# A nanobody against a Rhizobium MarR regulator

A glutamate in one of the target's loops lay against two aromatic side chains of the nanobody framework, a tyrosine and a tryptophan. Around it, the site spread over several helices and a second loop. The target was a MarR family winged helix-turn-helix transcriptional regulator from an unclassified Rhizobium.

Target sequence: MSQSLYDQMNLLTRKVRKVFDHHARARGITLARGRLLRLLGAASEGLPQNVIAQEIEVEGPTLVRMLDGLEAQGYLFRESDPGDRRVKLVRLTEEGRRQSAEVEALAQAFRARLQEGLAPEDVAAFERVIVMMSKNVEALA

Starting nanobody (VHH) sequence: QVQLQESGGGLVQPGGSLRLSCAASGSVLSNYLVGWYRQPPGKQREWVATITTGGNTFYADSVKGRFAISRDNAKNTVYLQMNDLKPEDTAVYYCNALGGYSKSWGQGTQVTVSS

In silico complex, binder last:
Amino acid sequence: MSQSLYDQMNLLTRKVRKVFDHHARARGITLARGRLLRLLGAASEGLPQNVIAQEIEVEGPTLVRMLDGLEAQGYLFRESDPGDRRVKLVRLTEEGRRQSAEVEALAQAFRARLQEGLAPEDVAAFERVIVMMSKNVEALA
Amino acid sequence: QVQLQESGGGLVQPGGSLRLSCAASGSVLSNYLVGWYRQPPGKQREWVATITTGGNTFYADSVKGRFAISRDNAKNTVYLQMNDLKPEDTAVYYCNALGGYSKSWGQGTQVTVSS
């Protein structure tokens, strides 16, 4: 009996996360910290904490602990938004950007290994499927 | 690499409304964290609003209740509906999209609120 496409996608995603987490832990990085550093590496203008929590899918208190730890290590800082002092934007320091780049390099190498042996046309077809399913999900919301 | 095109800016009287558009090509915008920022004359760029990949919306307190960010997947476009505009809302408005570890910015669209 074959599993549904949805079940297979879920299983694949879980396997990928587990393997990636194993490799990241060898470098002293949890999956959650890695996702945080990658997000902040792209967000040069900074992001509010509540946006970050939602985007990386962690509870607010968990995110606060992660941010405090990284700030203590000198990887990030909080600063008030110029337009609203109550908004705290999280930004990487120079050292934090270096850490983010290391995580990105790990992610890139992992993706390259994941895609070994795939024909370009199969990758393109998969991208089309993801686009259509994303649109269908948005239509159901 | 997503390419962004902002539009909808202009001159409007206090209390008026404008809708800014951030149209994307090259990728599916709903898979990106999309934000609106603004740069008032002579000031630093400041955060205005964000819609997450999951569809959750967030606003700076200065615009909460007056501005609404939304997404139209059929048009691959994110909107910023700006109501009850005030002179302090005068700025160049920029959208950006964050996905994976890439980012893209639009070119900006001028909003001027003046009587």
């Amino acid at each position: 009996m074959s599993q549904s496409l949805y079940d297979q996608m879920n299983l694949l995603t879980r396997k990928v996360r587990k393997v990636f987490d194993h490799h990241a832990r060898a470098r002293g990085i949890t999956l959650a910290r890695g996702r945080l550093l990658r997000l902040l590496g792209a967000a040069s203008e900074g992001l509010p904490q509540n946006v970050i929590a939602q985007e990386i899918e962690v509870e607010g208190p968990t995110l606060v602990r992660m941010l405090d730890g990284l700030e203590a290590q000198g990887y990030l800082f909080r600063e008030s938004d110029p337009g609203d002092r109550r908004v705290k934007l999280v930004r990487l320091t120079e050292e934090g950007r270096r850490q983010s780049a290391e995580v990105e390099a790990l992610a890139q190498a992992f993706r390259a290994r994941l895609q070994e042996g795939l024909a370009p046309e199969d990758v393109a077809a998969f991208e089309r499927v993801i686009v259509m399913m994303s649109k269908n999900v948005e239509a159901l919301a | 690499q997503v390419q962004l095109q902002e539009s909808g800016g202009g001159l409007v009287q206090p209390g008026g409304s404008l809708r800014l558009s951030c149209a994307a090509s090259g990728s599916v915008l709903s898979n990106y964290l999309v934000g609106w920022y603004r740069q008032p004359p002579g000031k630093q760029r400041e955060w205005v609003a964000t819609i997450t990949t999951g569809g959750n919306t967030f606003y700076a307190d200065s615009v909460k209740g007056r501005f609404a960010i939304s997404r139209d997947n059929a048009k691959n476009t994110v909107y910023l509906q700006m109501n009850d505009l005030k002179p302090e809302d005068t700025a160049v408005y920029y959208c950006n999209a964050l996905g994976g570890y890439s980012k893209s910015w639009g070119q900006g669209t001028q909003v001027t609120v003046s009587s």

All structures here were predicted by computer, and each outcome came from scoring the modelled interface, with nothing measured. Residues are numbered sequentially along each chain, without an antibody numbering scheme.

That glutamate was the target's Glu45, and its partners were the binder's Tyr37 and Trp105. All three of the binder's variable loops, CDR1, CDR2 and CDR3, also reached the target. Each candidate was made from the running best and compared with it.

## CDR1 and CDR2 along the target's Val51 helix

The L33R change in CDR1 gave a candidate far inferior to the starting design by the score. The binder's Leu33 had rested against the target's Glu55, and with arginine there the complex could not be predicted reliably. Arginine might have paired with that glutamate, but its long, charged side chain was probably ill suited to the nonpolar target residues nearby.

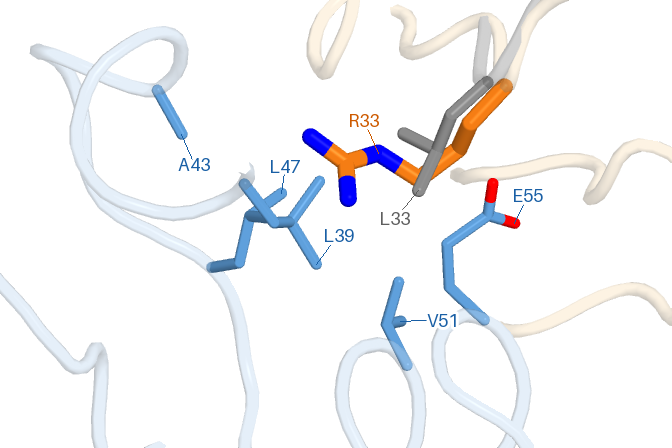
L33R overlaid on the earlier pose, with the old side chain gray, the new one orange, and target Leu47, Val51 and Glu55 among the blue residues. Throughout, dashed lines are the polar contacts of just the one model drawn; the text counts only contacts that most of the models share.

F58W, in CDR2, was also far inferior by the score. The binder's Phe58 had lain across the target's Asn50, Val51 and Gln54, whereas the tryptophan candidate found no dependable placement. Since both side chains are aromatic, the likelier difficulty was the extra bulk of the double ring.

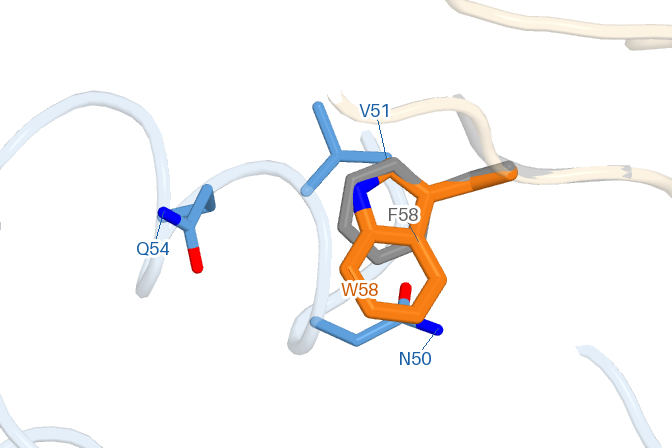
F58W overlaid on the earlier pose, beside target Asn50, Val51 and Gln54.

## CDR3 near the target's Arg38 and Ser44

By the score, Y101K in CDR3 proved greatly inferior, and the starting design remained the running best. The binder's Tyr101 had leaned on the target's Arg38 and Glu104. Lysine left the binding mode uncertain, perhaps because it removed a broad ring and brought a positive charge close to Arg38.

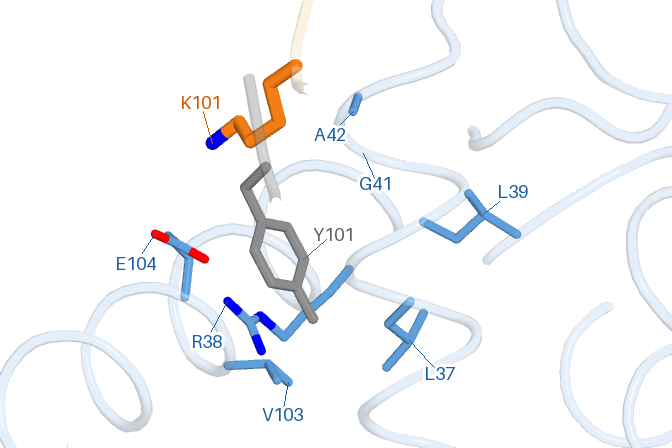
Y101K on the earlier pose, with target Arg38, Gly41 and Glu104.

K103E, also in CDR3, was superior by the score and became the running best. The binder's Lys103 had made a hydrogen bond to the target's Ser44. Glutamate bonded to both the side chain and the backbone of that serine and nestled against it. A carboxylate can accept hydrogen bonds from a hydroxyl and a backbone amide, which lysine cannot, and this may explain the gain.

Elsewhere, the binder's Leu33 gained contact with the target's Val51, and the binder's Glu46 no longer sat near the like-charged Asp81 of the target. The binder's Tyr37 lost its hydrogen bond to the target backbone at Gly46.

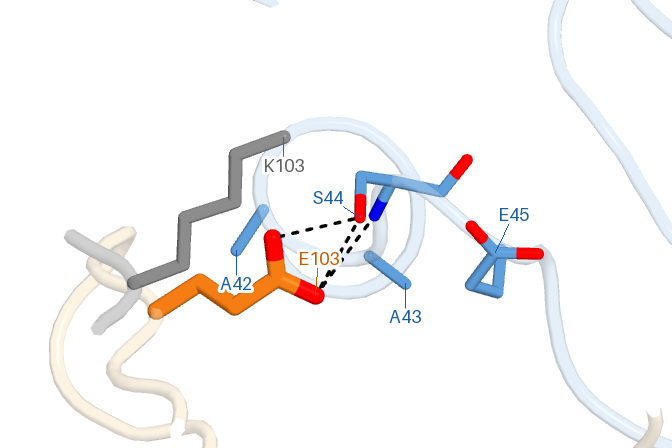
K103E with target Ala42, Ala43, Ser44 and Glu45.

## CDR1 beside the target's Glu138

The S30G candidate was about level with the running best by the score and was not carried forward. In the running best, the binder's Ser30 touched the target's Glu138 and formed a hydrogen bond with it, while glycine kept no consistent contact. That bond apparently contributed little, as can happen where water is free to replace a lost partner.

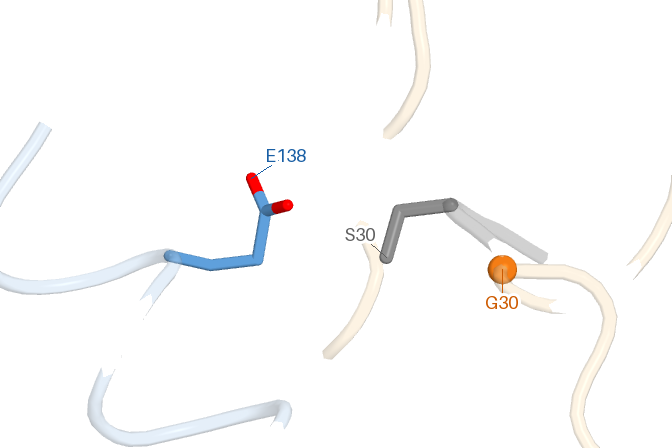
S30G beside target Glu138.

## CDR3 around the target's Ala42

G100E came out far inferior by the score. The binder's Gly100 had only grazed the target's Arg38. A glutamate could in principle have formed a salt bridge there, yet no trustworthy complex emerged. The loop may have needed glycine's small size or backbone freedom, though so faint a contact did not explain the result.

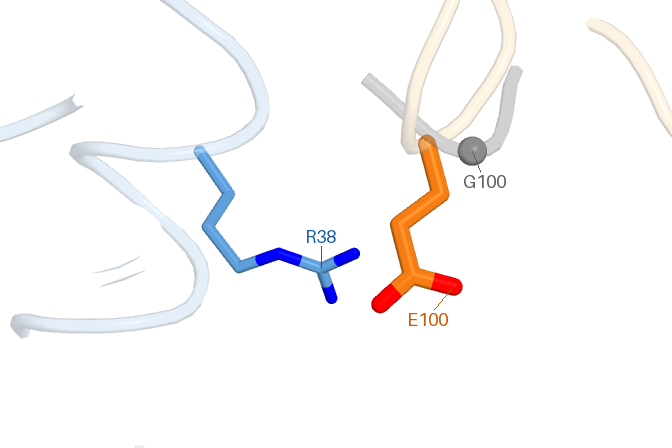
G100E overlaid on the earlier pose, near target Arg38.

With L98D, the candidate was greatly inferior by the score. The binder's Leu98 had sat on a nonpolar patch formed by the target's Ala42, Ala43 and Leu47, and the aspartate version could not be placed with confidence. Burying a carboxylate there would probably have stripped it of water without supplying a polar partner.

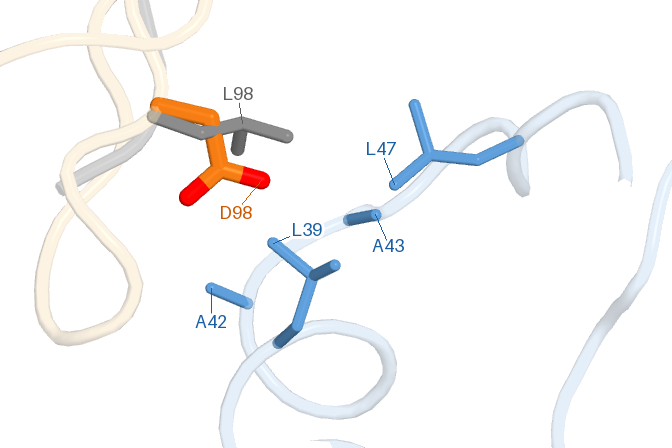
L98D on the earlier pose, with target Leu39, Ala42, Ala43 and Leu47.

The score put Y101R down as far inferior. In the running best, the binder's Tyr101 contacted the target's Arg38, Gly41 and Glu104 and made a hydrogen bond to the target's Ser100. Arginine, like lysine before it, yielded no reliable arrangement. The nearby Glu104 was seemingly not enough to make this a good place for a flexible, positively charged side chain.

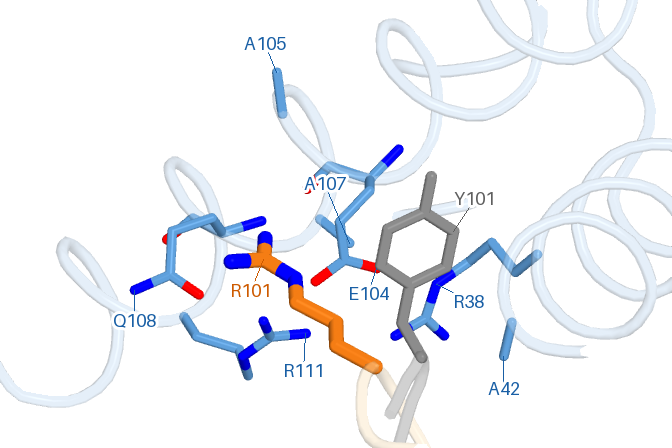
Y101R on the earlier pose, with target Arg38, Glu104, Gln108 and Arg111.

Y101L was inferior by the score, though less severely. Leucine stayed against the target's Glu104 but lost the contacts with Arg38 and Gly41 and the hydrogen bond to Ser100. An uncharged side chain thus seemed easier to accommodate than a basic one, while the reach of tyrosine's ring and hydroxyl appeared necessary to engage the whole patch.

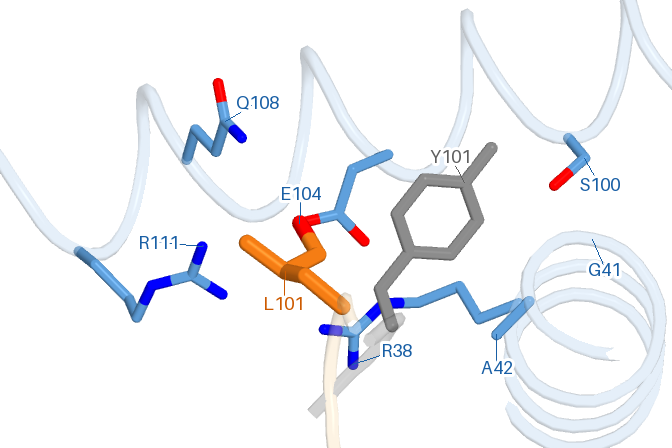
Y101L with target Arg38, Gly41, Ser100 and Glu104.

S102N left the score essentially unchanged, so the running best kept its serine. Both the old and the new side chain merely brushed the target's Ala42. Exchanging one small polar residue for another probably mattered little at a position so loosely involved in the interface.

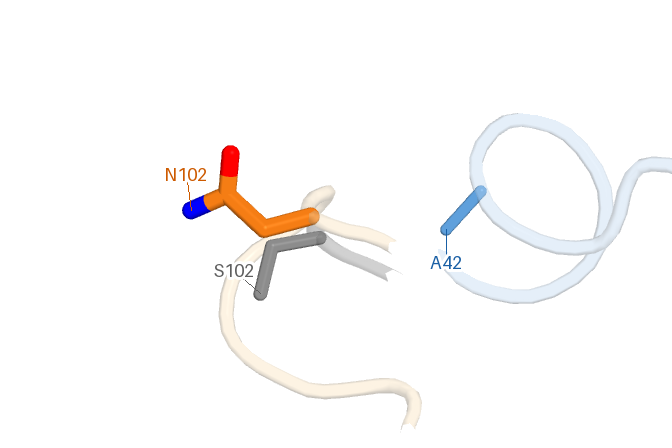
S102N beside target Ala42.

The L98F candidate was far inferior by the score. Leucine's fit against the target's Ala42, Ala43 and Leu47 gave way to an unresolved binding mode. Because phenylalanine is also nonpolar, hydrophobicity alone was evidently insufficient, and the rigid ring may have been too large or too flat for the space.

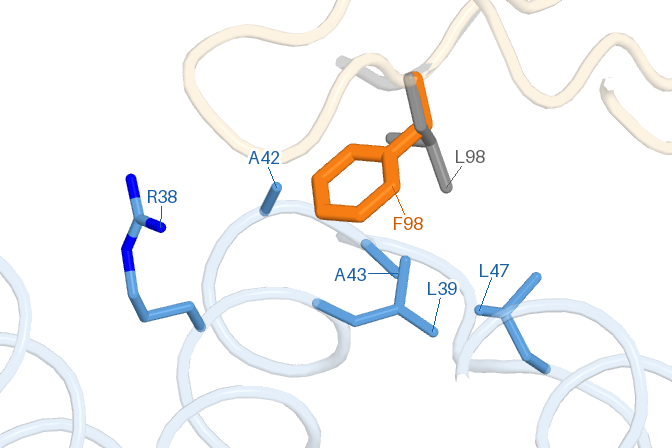
L98F on the earlier pose, with target Ala42, Ala43 and Leu47.

## CDR2 over the target's Val51

F58R turned out greatly inferior by the score. The binder's phenylalanine had covered the target's Asn50, Val51 and Gln54, and its replacement gave no credible docking. Arginine can donate hydrogen bonds to amides like these, so its length or charge may have outweighed that opportunity.

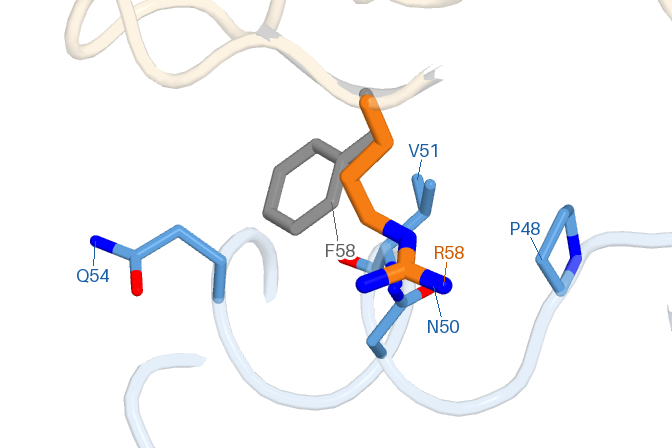
F58R on the earlier pose, with target Pro48, Asn50, Val51 and Gln54.

By the score, T50L was far inferior as well. The binder's Thr50 had pressed on the target's Val51, and with leucine the prediction was too uncertain to assign contacts. Leucine is ordinarily a good neighbour for valine, but the gap here may have admitted only a short side chain.

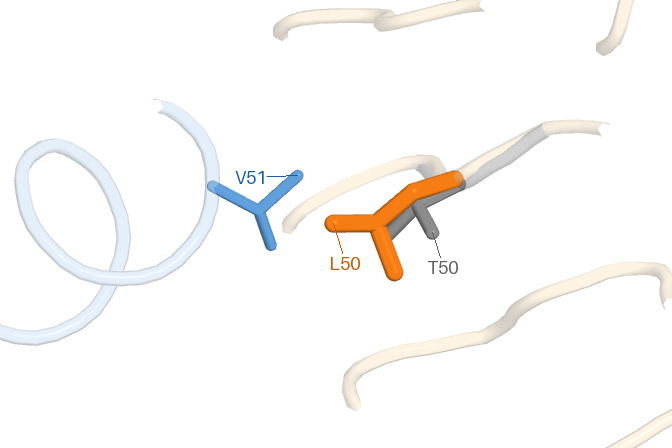
T50L overlaid on the earlier pose, beside target Val51.

## CDR3 against the target's Ala43 to Leu47 loop

L98Y produced a candidate greatly inferior by the score. No reliable complex replaced the one in which the binder's Leu98 met the target's Ala42, Ala43 and Leu47. Taken with aspartate and phenylalanine, tyrosine suggested that this patch selected for both nonpolar character and modest size.

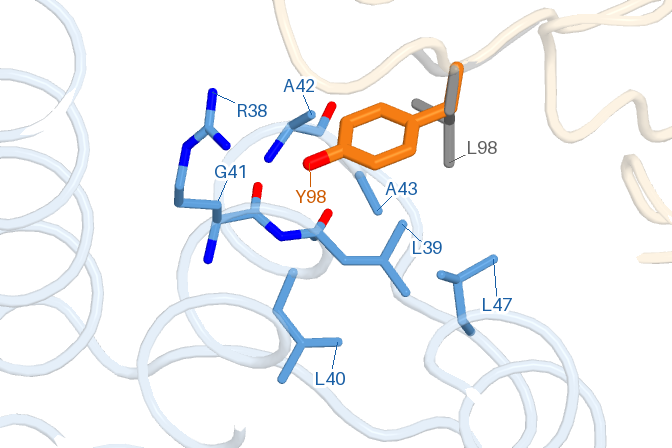
L98Y on the earlier pose, with target Leu39, Ala42, Ala43 and Leu47.

The E103T change was far inferior by the score, and the running best retained glutamate. The binder's Glu103 had held the target's Ser44 by side chain and backbone. With threonine the nanobody adopted a different pose, in which Thr103 touched and hydrogen-bonded to the target's Glu138 instead. Threonine was perhaps too short to reproduce the hold on Ser44, and its new bond belonged to a poorer arrangement overall.

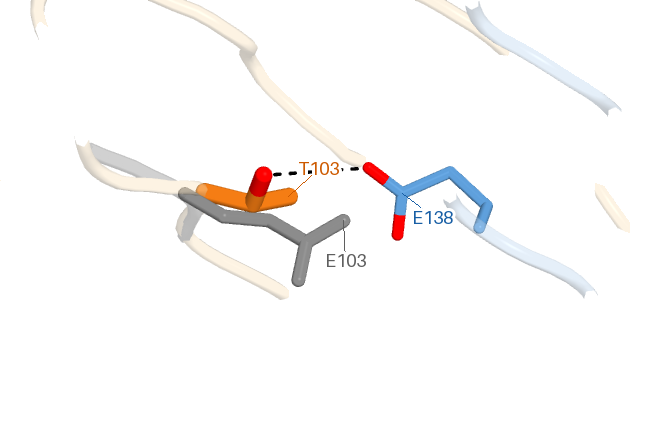
E103T with target Glu138, the old binder overlaid on the new pose.

## The target helix from Asn50 to Glu55

F58N was superior by the score and joined K103E in the running best. Where phenylalanine had simply lain against the target's Asn50 and Gln54, the binder's Asn58 formed hydrogen bonds with both and still touched Val51. A compact, neutral amide probably matched those two amides without the bulk of tryptophan or the length and charge of arginine. A salt bridge also appeared between the binder's framework Arg45 and the target's Glu45, and it may have contributed.

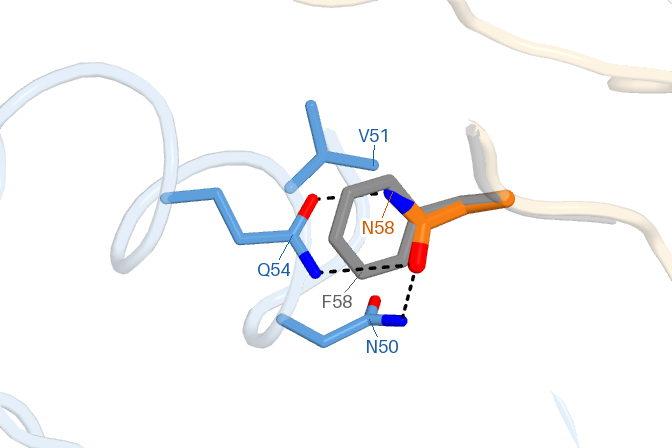
F58N with target Asn50, Val51 and Gln54.

L33R, now made alongside K103E and F58N, was again far inferior by the score. The binder's Leu33 by then contacted the target's Leu47 and Val51 as well as Glu55, and arginine once more left the complex poorly defined. The same result in two backgrounds supported the inference that this position suited a nonpolar side chain despite the neighbouring acid.

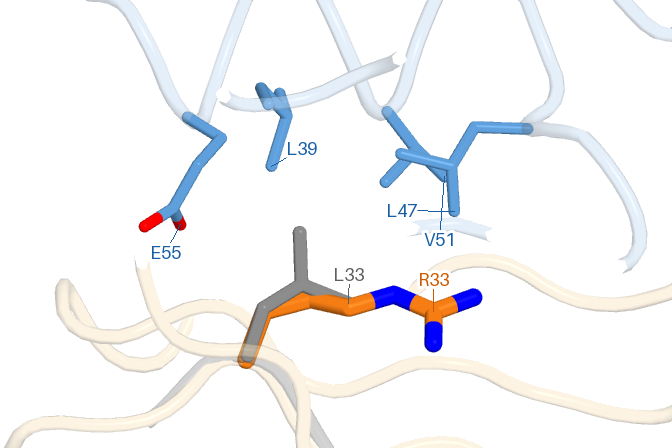
L33R on the earlier pose, with target Leu39, Leu47, Val51 and Glu55.

## The whole interface

The best design overall carried K103E and F58N. It was far superior to the starting design by the score, and its interface was predicted with confidence.

Final sequence: QVQLQESGGGLVQPGGSLRLSCAASGSVLSNYLVGWYRQPPGKQREWVATITTGGNTNYADSVKGRFAISRDNAKNTVYLQMNDLKPEDTAVYYCNALGGYSESWGQGTQVTVSS

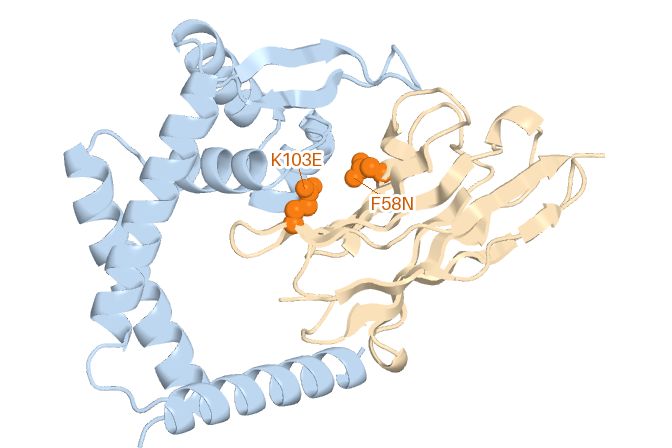
The whole final complex, with the target pale blue, the binder pale orange, and the changed side chains Asn58 and Glu103 as orange spheres.

The predictions favored a binder that met the target's polar groups with well-matched hydrogen-bonding partners: glutamate at binder position 103 for the target's Ser44, and asparagine at 58 for its Asn50 and Gln54. They also favored leucines at binder positions 33 and 98 over the nonpolar surface around the target's Leu47, along with tyrosine at 101, a short threonine at 50 and glycine at 100. Binder positions 30 and 102 were indifferent to the single change tried at each.

Other modelled contacts persisted but were never tested. These included the binder's Tyr37 and Trp105 on the target's Glu45, its Trp47 on the target's Pro48 and Val87, its Thr53 bonded to the target's Glu55, and its Asp61 paired with the target's Arg86.

The predictions disfavored larger side chains at binder positions 50, 58 and 98, positive charge at 33, 58 and 101, and negative charge at 98 and 100. They also went against trimming Tyr101 to leucine or Glu103 to threonine. An opposite charge nearby on the target was a poor guide to predicted binding, which appeared to depend more on a side chain's size and hydrogen-bonding fit.